A nanobody against Brevibacillus PqqD

The surface this nanobody covers on its target, coenzyme PQQ synthesis protein D (PqqD) from Brevibacillus, is made of helices, a strand and neighbouring loops. It mixes hydrophobic side chains with many acidic ones.

Target sequence: MMSPYQVNKDIFYDQNAEGIFVLTPEGQTILFEDEVACTLWTHICTKETITLEEMLKEISGKFNVNTENTMITNDIQMFLDELVRHRLLTT

Starting nanobody: EVQLVESGGGVVQPGGSLRLSCAASGFGYDLLNMYWYRQAAGIERELIATIKYSGGTKYVDSVKGRFTISRDNSENTMYLQMNSLRAEDTGLYYCARKRGLASILYYWGQGTLVTVSS

Predicted complex (target, then binder):
Amino acid sequence: MMSPYQVNKDIFYDQNAEGIFVLTPEGQTILFEDEVACTLWTHICTKETITLEEMLKEISGKFNVNTENTMITNDIQMFLDELVRHRLLTT
Amino acid sequence: EVQLVESGGGVVQPGGSLRLSCAASGFGYDLLNMYWYRQAAGIERELIATIKYSGGTKYVDSVKGRFTISRDNSENTMYLQMNSLRAEDTGLYYCARKRGLASILYYWGQGTLVTVSS
């Protein structure tokens, strides 16, 4: 099932040596410290909508990973779900 | 099954050196940061070193210049080279990795004991 996510374009974030700090609409600060998480967030911020399939393609292009690996796929799906929970994405 | 197994601990005199290893198995990719923590008796675990997938490293001030973290992605192994050891470095040393990109939970090894005694 290829349901797109809508990207919240009103999110403040800042990148430093620690990673990417994001201020959520609820006023929480979250940190993306793993390079994969930072890569996904940066790509998401260039888009109006995204899909899981697109995220897997981005990772496979930059990290030389097999996107048929279900552990990676599940991790990325859970990452997107967390972004929805924080209102950084909507479905 | 994901496992992290530390080794290389032992008894050493002040000023000595040890090299710790963390053998990782059972996870299908190695894209996440890996960490070394230590725990002295009666104290909370302390993060002491981080290594990123790309090889970038970070250390707490108390070990900078004395400890070097490294990783061998082809062997799924992380190392901690400890030089100029001091009595306050005594403790149980753990390696750790997040369980996934979205997880607040970590996989932990069993720990390897380092004793620095004069």

All structures and binding outcomes described here are computed, not measured. Residues are numbered sequentially along each chain, not by an antibody scheme. Each step makes a substitution in the parent, the best design so far, beginning with the starting nanobody.

Step 1 changes lysine 52 to tyrosine in the binder's CDR2, where the lysine lies against the target's Glu35. Predicted binding is much weaker, and the variant cannot be placed on the target with confidence. A flexible, positive side chain probably suits this acidic neighbour better than a neutral ring does.

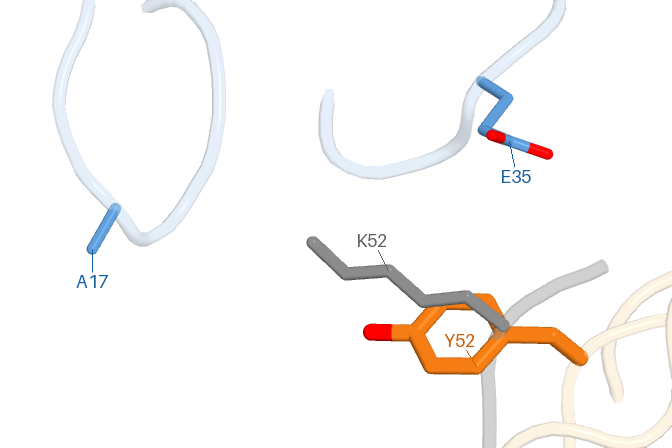
Lysine 52 to tyrosine, with the old side chain in gray, the new one in orange, and the target's Ala17 and Glu35 in blue. Here and below, any dashes link polar atoms that lie close in one sampled model; some don't hold up in repeat predictions, and the text doesn't count them.

Step 2 changes leucine 101 to aspartate in CDR3. The leucine rests on the target's Val36, Ala37 and Phe79. Predicted affinity falls sharply, and no reliable binding arrangement emerges. The likely cost is that of stripping water from a carboxylate to set it against a hydrophobic patch.

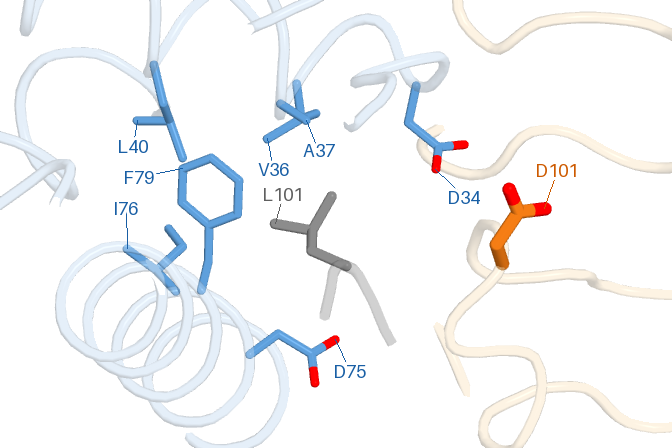
Leucine 101 to aspartate, overlaid on the parent's pose, with the target's Val36, Ala37 and Phe79.

Step 3 takes leucine 101 to tryptophan, at the same contact with the target's Val36, Ala37 and Phe79. The variant ranks worse. Its position on the target is uncertain, so no contacts explain the result. The larger ring may be hard to seat in this parent's arrangement.

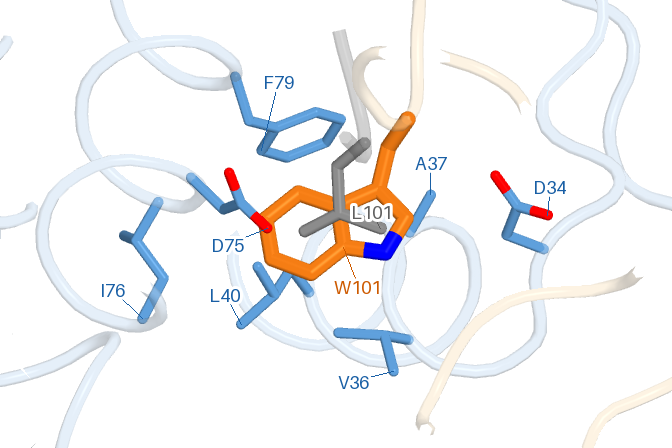
Leucine 101 to tryptophan, among the target's Val36, Ala37, Ile76 and Phe79.

Step 4 changes the next CDR3 residue, alanine 102, to lysine. The alanine touches the target's Glu82. This design is predicted to bind far worse, and the model of its complex is unreliable. A nearby opposite charge is apparently not enough, perhaps because a long side chain does not fit where the methyl group sits.

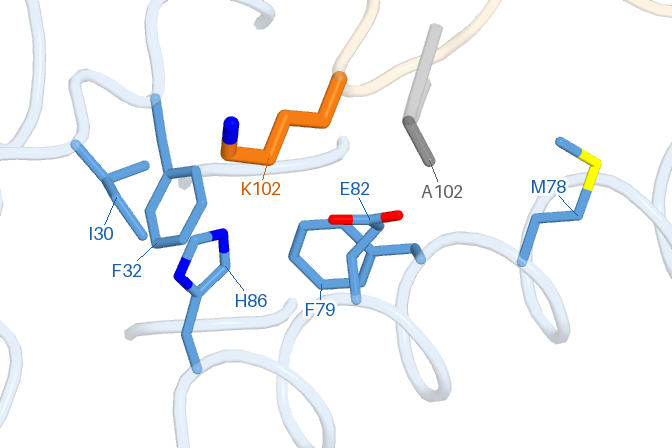
Alanine 102 to lysine, near the target's Phe32, Phe79 and Glu82.

Step 5 changes lysine 98 to valine, also in CDR3. The lysine forms a salt bridge with the target's Glu33. Predicted affinity is much lower, with no well-defined pose. Valine has neither the reach nor the charge for that bridge, which suggests that the pairing helps anchor the binder.

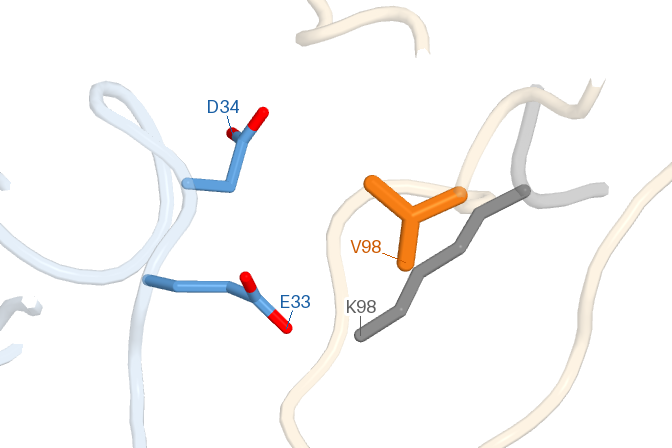
Lysine 98 to valine, beside the target's Glu33 and Asp34.

Step 6 changes leucine 31 to lysine in CDR1, where the leucine sits against the target's Val36 and Val65. Predicted binding is weaker, and the binder's placement is in doubt. Two valines offer a charged amine nothing to pair with, a plausible cause of the loss.

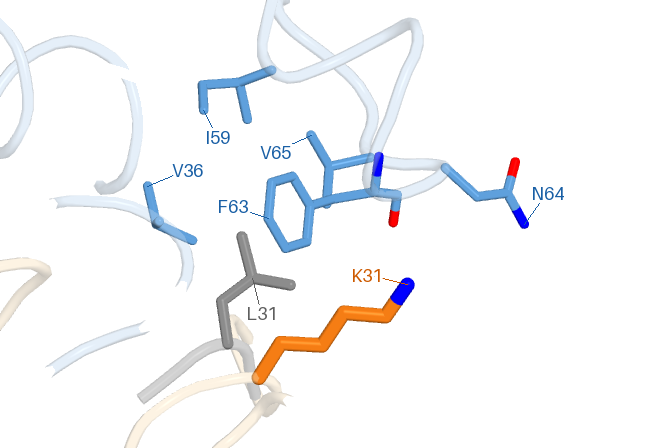
Leucine 31 to lysine, overlaid on the parent's pose, with the target's Val36, Phe63 and Val65.

Step 7 takes leucine 31 to histidine, again at the contact with the target's Val36 and Val65. The design ranks worse. The histidine only grazes Val65, and the binder shifts. Its Gly28 and Asn33 lose backbone hydrogen bonds to the target's Asn69 and Asp34, while its Ala102 moves against Val36 and Ala37. A polar ring seems to hold CDR1 on this hydrophobic spot less well than leucine.

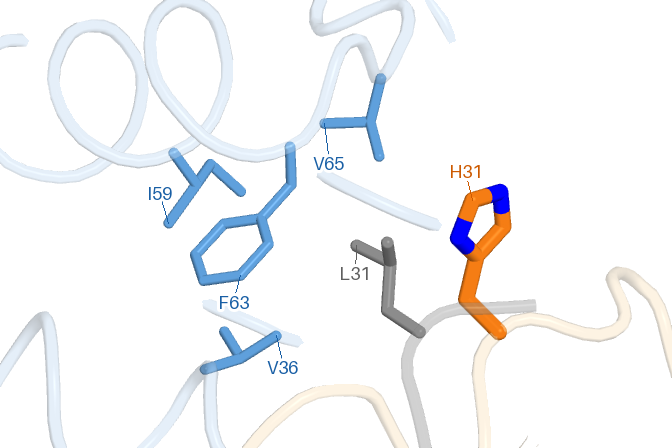
Leucine 31 to histidine, with the target's Val36, Ile59, Phe63 and Val65.

Step 8 changes leucine 32 to tryptophan in CDR1. The leucine lies against the target's Asp34. Predicted affinity rises, and this variant becomes the parent. The tryptophan leans on the target's Asp75 and hydrogen-bonds to it. Nearby in the binder, the Gly28 backbone switches its hydrogen bond from the target's Asn69 to Asp75, Leu31 gains contact with Ile72, and Tyr29 leaves Met71 and Ile72. An indole offers both a broad face and an NH donor, which probably suits an acidic surface better than plain hydrocarbon.

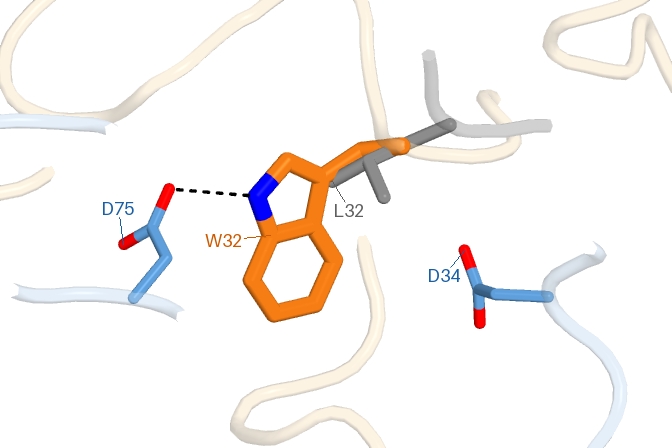
Leucine 32 to tryptophan, with the target's Asp34 and Asp75.

Step 9 changes leucine 101 to alanine. In the new parent, the leucine touches the target's Asp34, Val36 and Phe79, and its backbone hydrogen-bonds to Glu82. The variant is predicted to bind worse. Alanine keeps only the Phe79 contact, and a new salt bridge from the binder's Arg97 to the target's Asp75 does not make up the difference. A methyl group likely leaves too much of the patch uncovered.

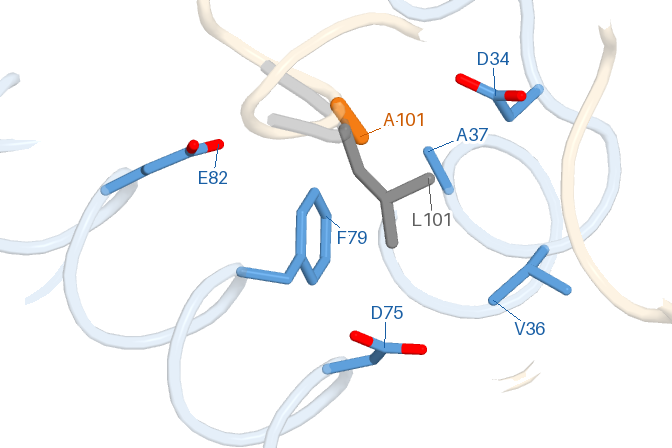
Leucine 101 to alanine, with the target's Asp34, Val36, Phe79 and Glu82.

Step 10 changes serine 54 to asparagine in CDR2. The serine hydrogen-bonds to the target's Glu35 through both backbone and side chain. Predicted affinity falls. The asparagine finds no lasting contact, and the binder's Asn33 loses its bonds involving backbone atoms at the target's Glu33 and Asp34, gaining a side-chain bond to Asp34. Serine's short hydroxyl side chain appears to fit Glu35 at a distance the longer amide cannot match.

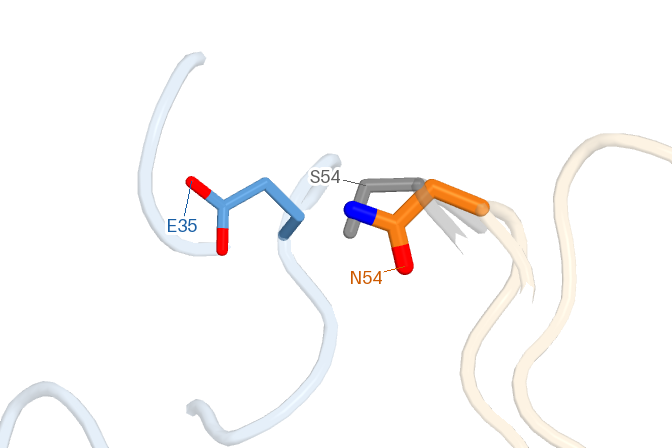
Serine 54 to asparagine, beside the target's Glu35.

Step 11 changes leucine 31 to methionine. In this parent the leucine nestles among the target's Val36, Phe63, Val65 and Ile72. Predicted binding is far weaker. Methionine keeps Val36 but otherwise lies against Asp75 and Ile76, and the binder's Tyr53 loses its backbone hydrogen bond to the target's Glu35. Hydrophobicity alone seems insufficient here, and leucine's branched shape probably matters too.

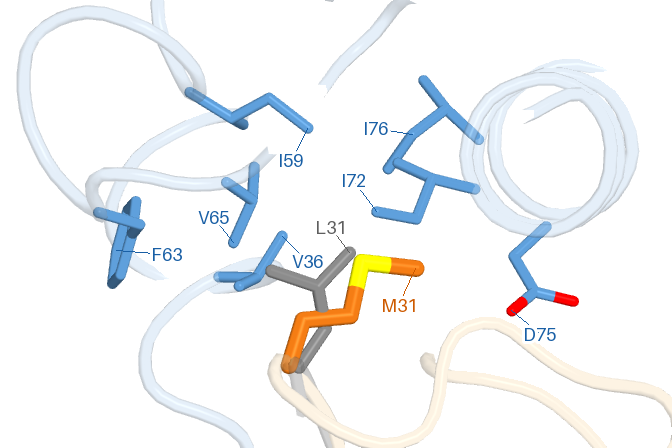
Leucine 31 to methionine, with the target's Val36, Phe63, Val65, Ile72, Asp75 and Ile76.

Step 12 changes tyrosine 53 to phenylalanine in CDR2. The tyrosine rests on the target's Glu35 and Phe63, with hydrogen bonds from its backbone to Glu35 and from its hydroxyl to the Asn64 backbone. The design ranks much worse. The ring still meets Glu35 and Phe63 and now touches Val36, but those hydrogen bonds are gone, as is the contact between the binder's Leu31 and Phe63. The hydroxyl probably fixes the ring in a position that also suits its neighbours.

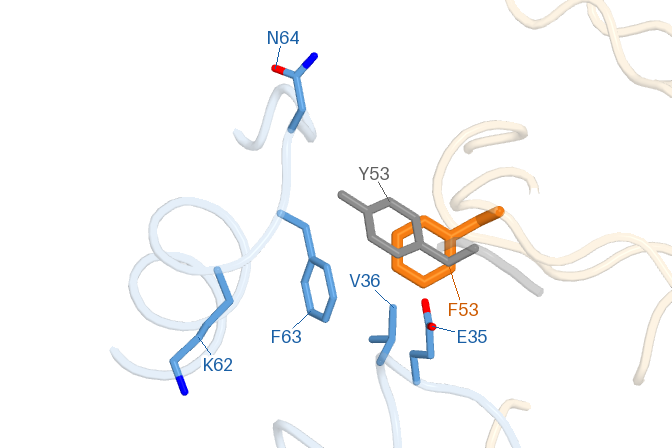
Tyrosine 53 to phenylalanine, with the target's Glu35, Val36, Phe63 and Asn64.

Step 13 takes tyrosine 53 to tryptophan, replacing the same partner of the target's Glu35, Phe63 and Asn64. Predicted affinity is far lower, and no trustworthy pose is found. Together with the phenylalanine result, this suggests that the site depends on tyrosine's size and hydroxyl position more than on aromatic character alone.

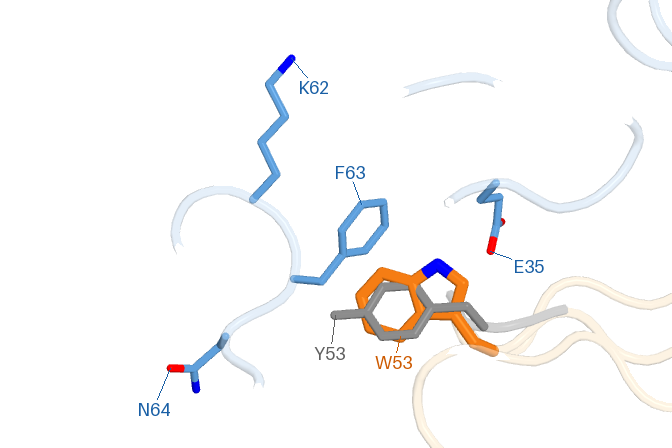
Tyrosine 53 to tryptophan, near the target's Glu35, Lys62, Phe63 and Asn64.

Step 14 changes tryptophan 32 to glutamate. The tryptophan lies against the target's Asp75 and donates a hydrogen bond to it. The variant is predicted to bind much worse, and its bound arrangement is unresolved. A carboxylate near the target's Asp34 and Asp75 would be expected to meet repulsion, besides lacking the indole's donor.

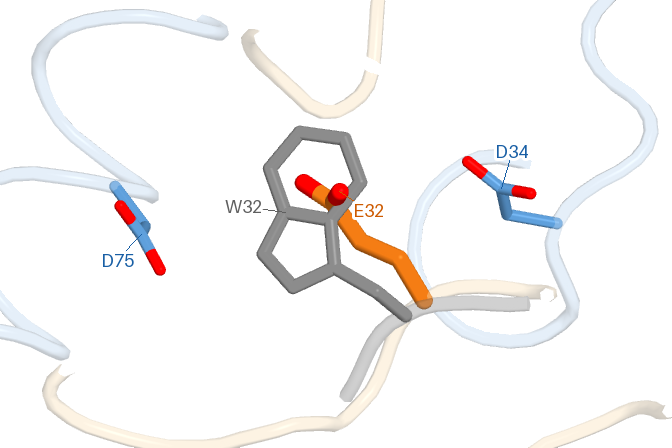
Tryptophan 32 to glutamate, with the target's Asp34 and Asp75.

Step 15 takes tryptophan 32 to proline, at the same contact with the target's Asp75. Predicted affinity falls steeply. Proline just brushes Asp34, the binder's Gly28 loses its bond to Asp75, and its Leu31 parts from the target's Phe63, although its Tyr29 regains Ile72. Proline has little reach and no donor, and its rigid backbone may also distort CDR1.

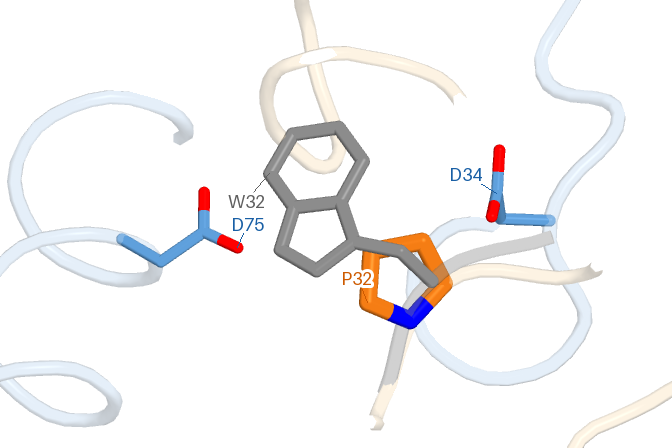
Tryptophan 32 to proline, with the target's Asp34 and Asp75.

Step 16 changes leucine 31 to serine, at the contact with the target's Val36, Phe63, Val65 and Ile72. Predicted binding is much weaker, and the complex cannot be modelled with confidence. A small polar side chain presumably leaves this hydrophobic cluster unfilled.

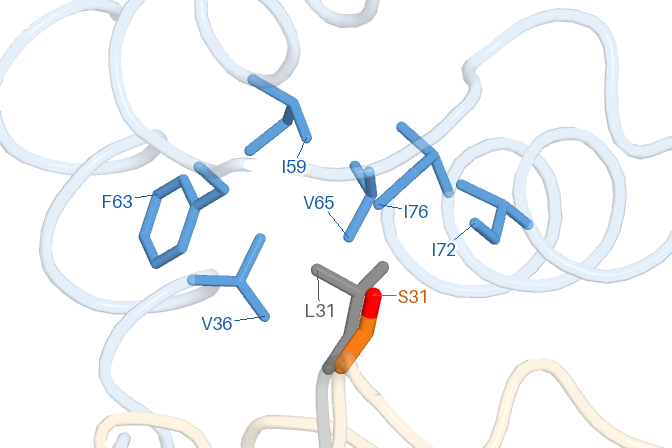
Leucine 31 to serine, overlaid on the parent's pose, with the target's Val36, Phe63, Val65 and Ile72.

Step 17 changes leucine 101 to tryptophan in the parent carrying Trp32. The leucine touches the target's Asp34, Val36 and Phe79, with a backbone hydrogen bond to Glu82. Predicted affinity is much higher, and the variant becomes the parent. The tryptophan keeps those contacts, extends to Ala37, Asp75 and Ile76, and hydrogen-bonds to Asp34, while the binder's Ala102 gives up contact with Phe79. The indole likely covers the hydrophobic patch more fully while satisfying an acid at its edge. The same substitution ranks worse in step 3, and the two parents differ only at position 32, so the benefit depends on that position. Trp32 may settle the binder in a way that lets the second ring fit.

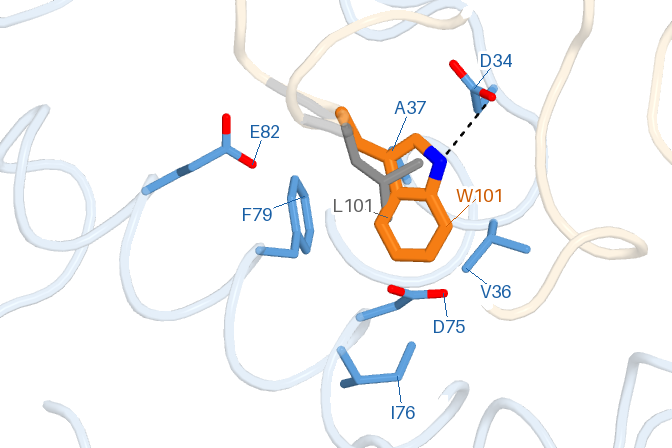
Leucine 101 to tryptophan, with the target's Asp34, Val36, Ala37, Asp75, Ile76, Phe79 and Glu82.

Step 18 changes lysine 98 to arginine. The lysine forms a salt bridge with the target's Glu33 and hydrogen-bonds to the backbone of the target's own Leu31. Predicted binding is about the same, so the parent keeps lysine. Arginine makes the same interactions, and the binder's Tyr35 gains a hydrogen bond to Glu33. Either long, positive side chain appears to serve.

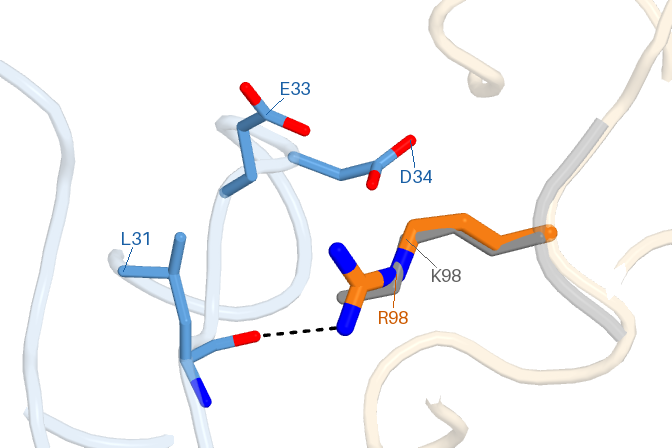
Lysine 98 to arginine, with the target's Leu31, Glu33 and Asp34.

The best design overall comes from step 17 and carries leucine 32 to tryptophan and leucine 101 to tryptophan. It ranks far better than the starting nanobody, and its interface is predicted with confidence.

Final nanobody: EVQLVESGGGVVQPGGSLRLSCAASGFGYDLWNMYWYRQAAGIERELIATIKYSGGTKYVDSVKGRFTISRDNSENTMYLQMNSLRAEDTGLYYCARKRGWASILYYWGQGTLVTVSS

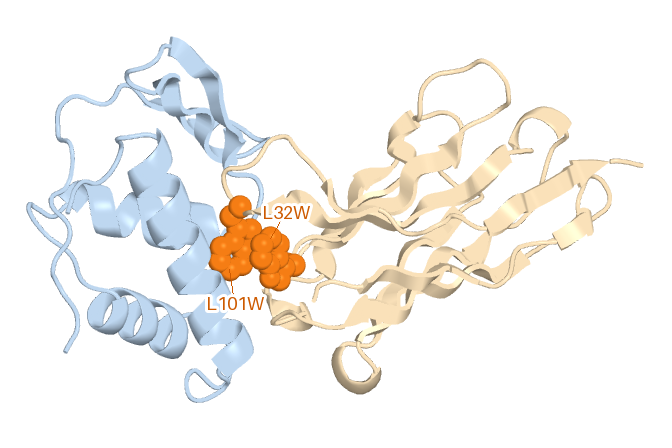
The whole final complex, with the target in pale blue, the binder in pale orange, and the substituted Trp32 and Trp101 side chains as orange spheres.

Against this target, the predictions favor a binder that fills the hydrophobic patches closely and offers hydrogen-bond donors to the acids around them. Tryptophan at binder position 32 engages the target's Asp75. With it in place, tryptophan at 101 covers Val36, Ala37, Ile76 and Phe79 and bonds to Asp34. Position 31 favors leucine against the target's Val36, Phe63, Val65 and Ile72. In CDR2, the binder's Tyr53 and Ser54 hold the target's Glu35, and the tyrosine hydroxyl reaches the Asn64 backbone. Position 98 favors lysine or arginine opposite the target's Glu33.

The predictions disfavor acidic residues at binder positions 32 and 101, proline at 32, alanine at 101, valine at 98, and polar or charged residues at 31. They also prefer Lys52 to tyrosine and Ala102 to lysine, though these comparisons come only from the starting design. Even conservative substitutions, such as methionine at 31, phenylalanine at 53 and asparagine at 54, lower predicted affinity. Finally, the preference at 101 depends on the residue at 32, so a substitution that ranks worse in one parent can be worth trying again after the interface changes.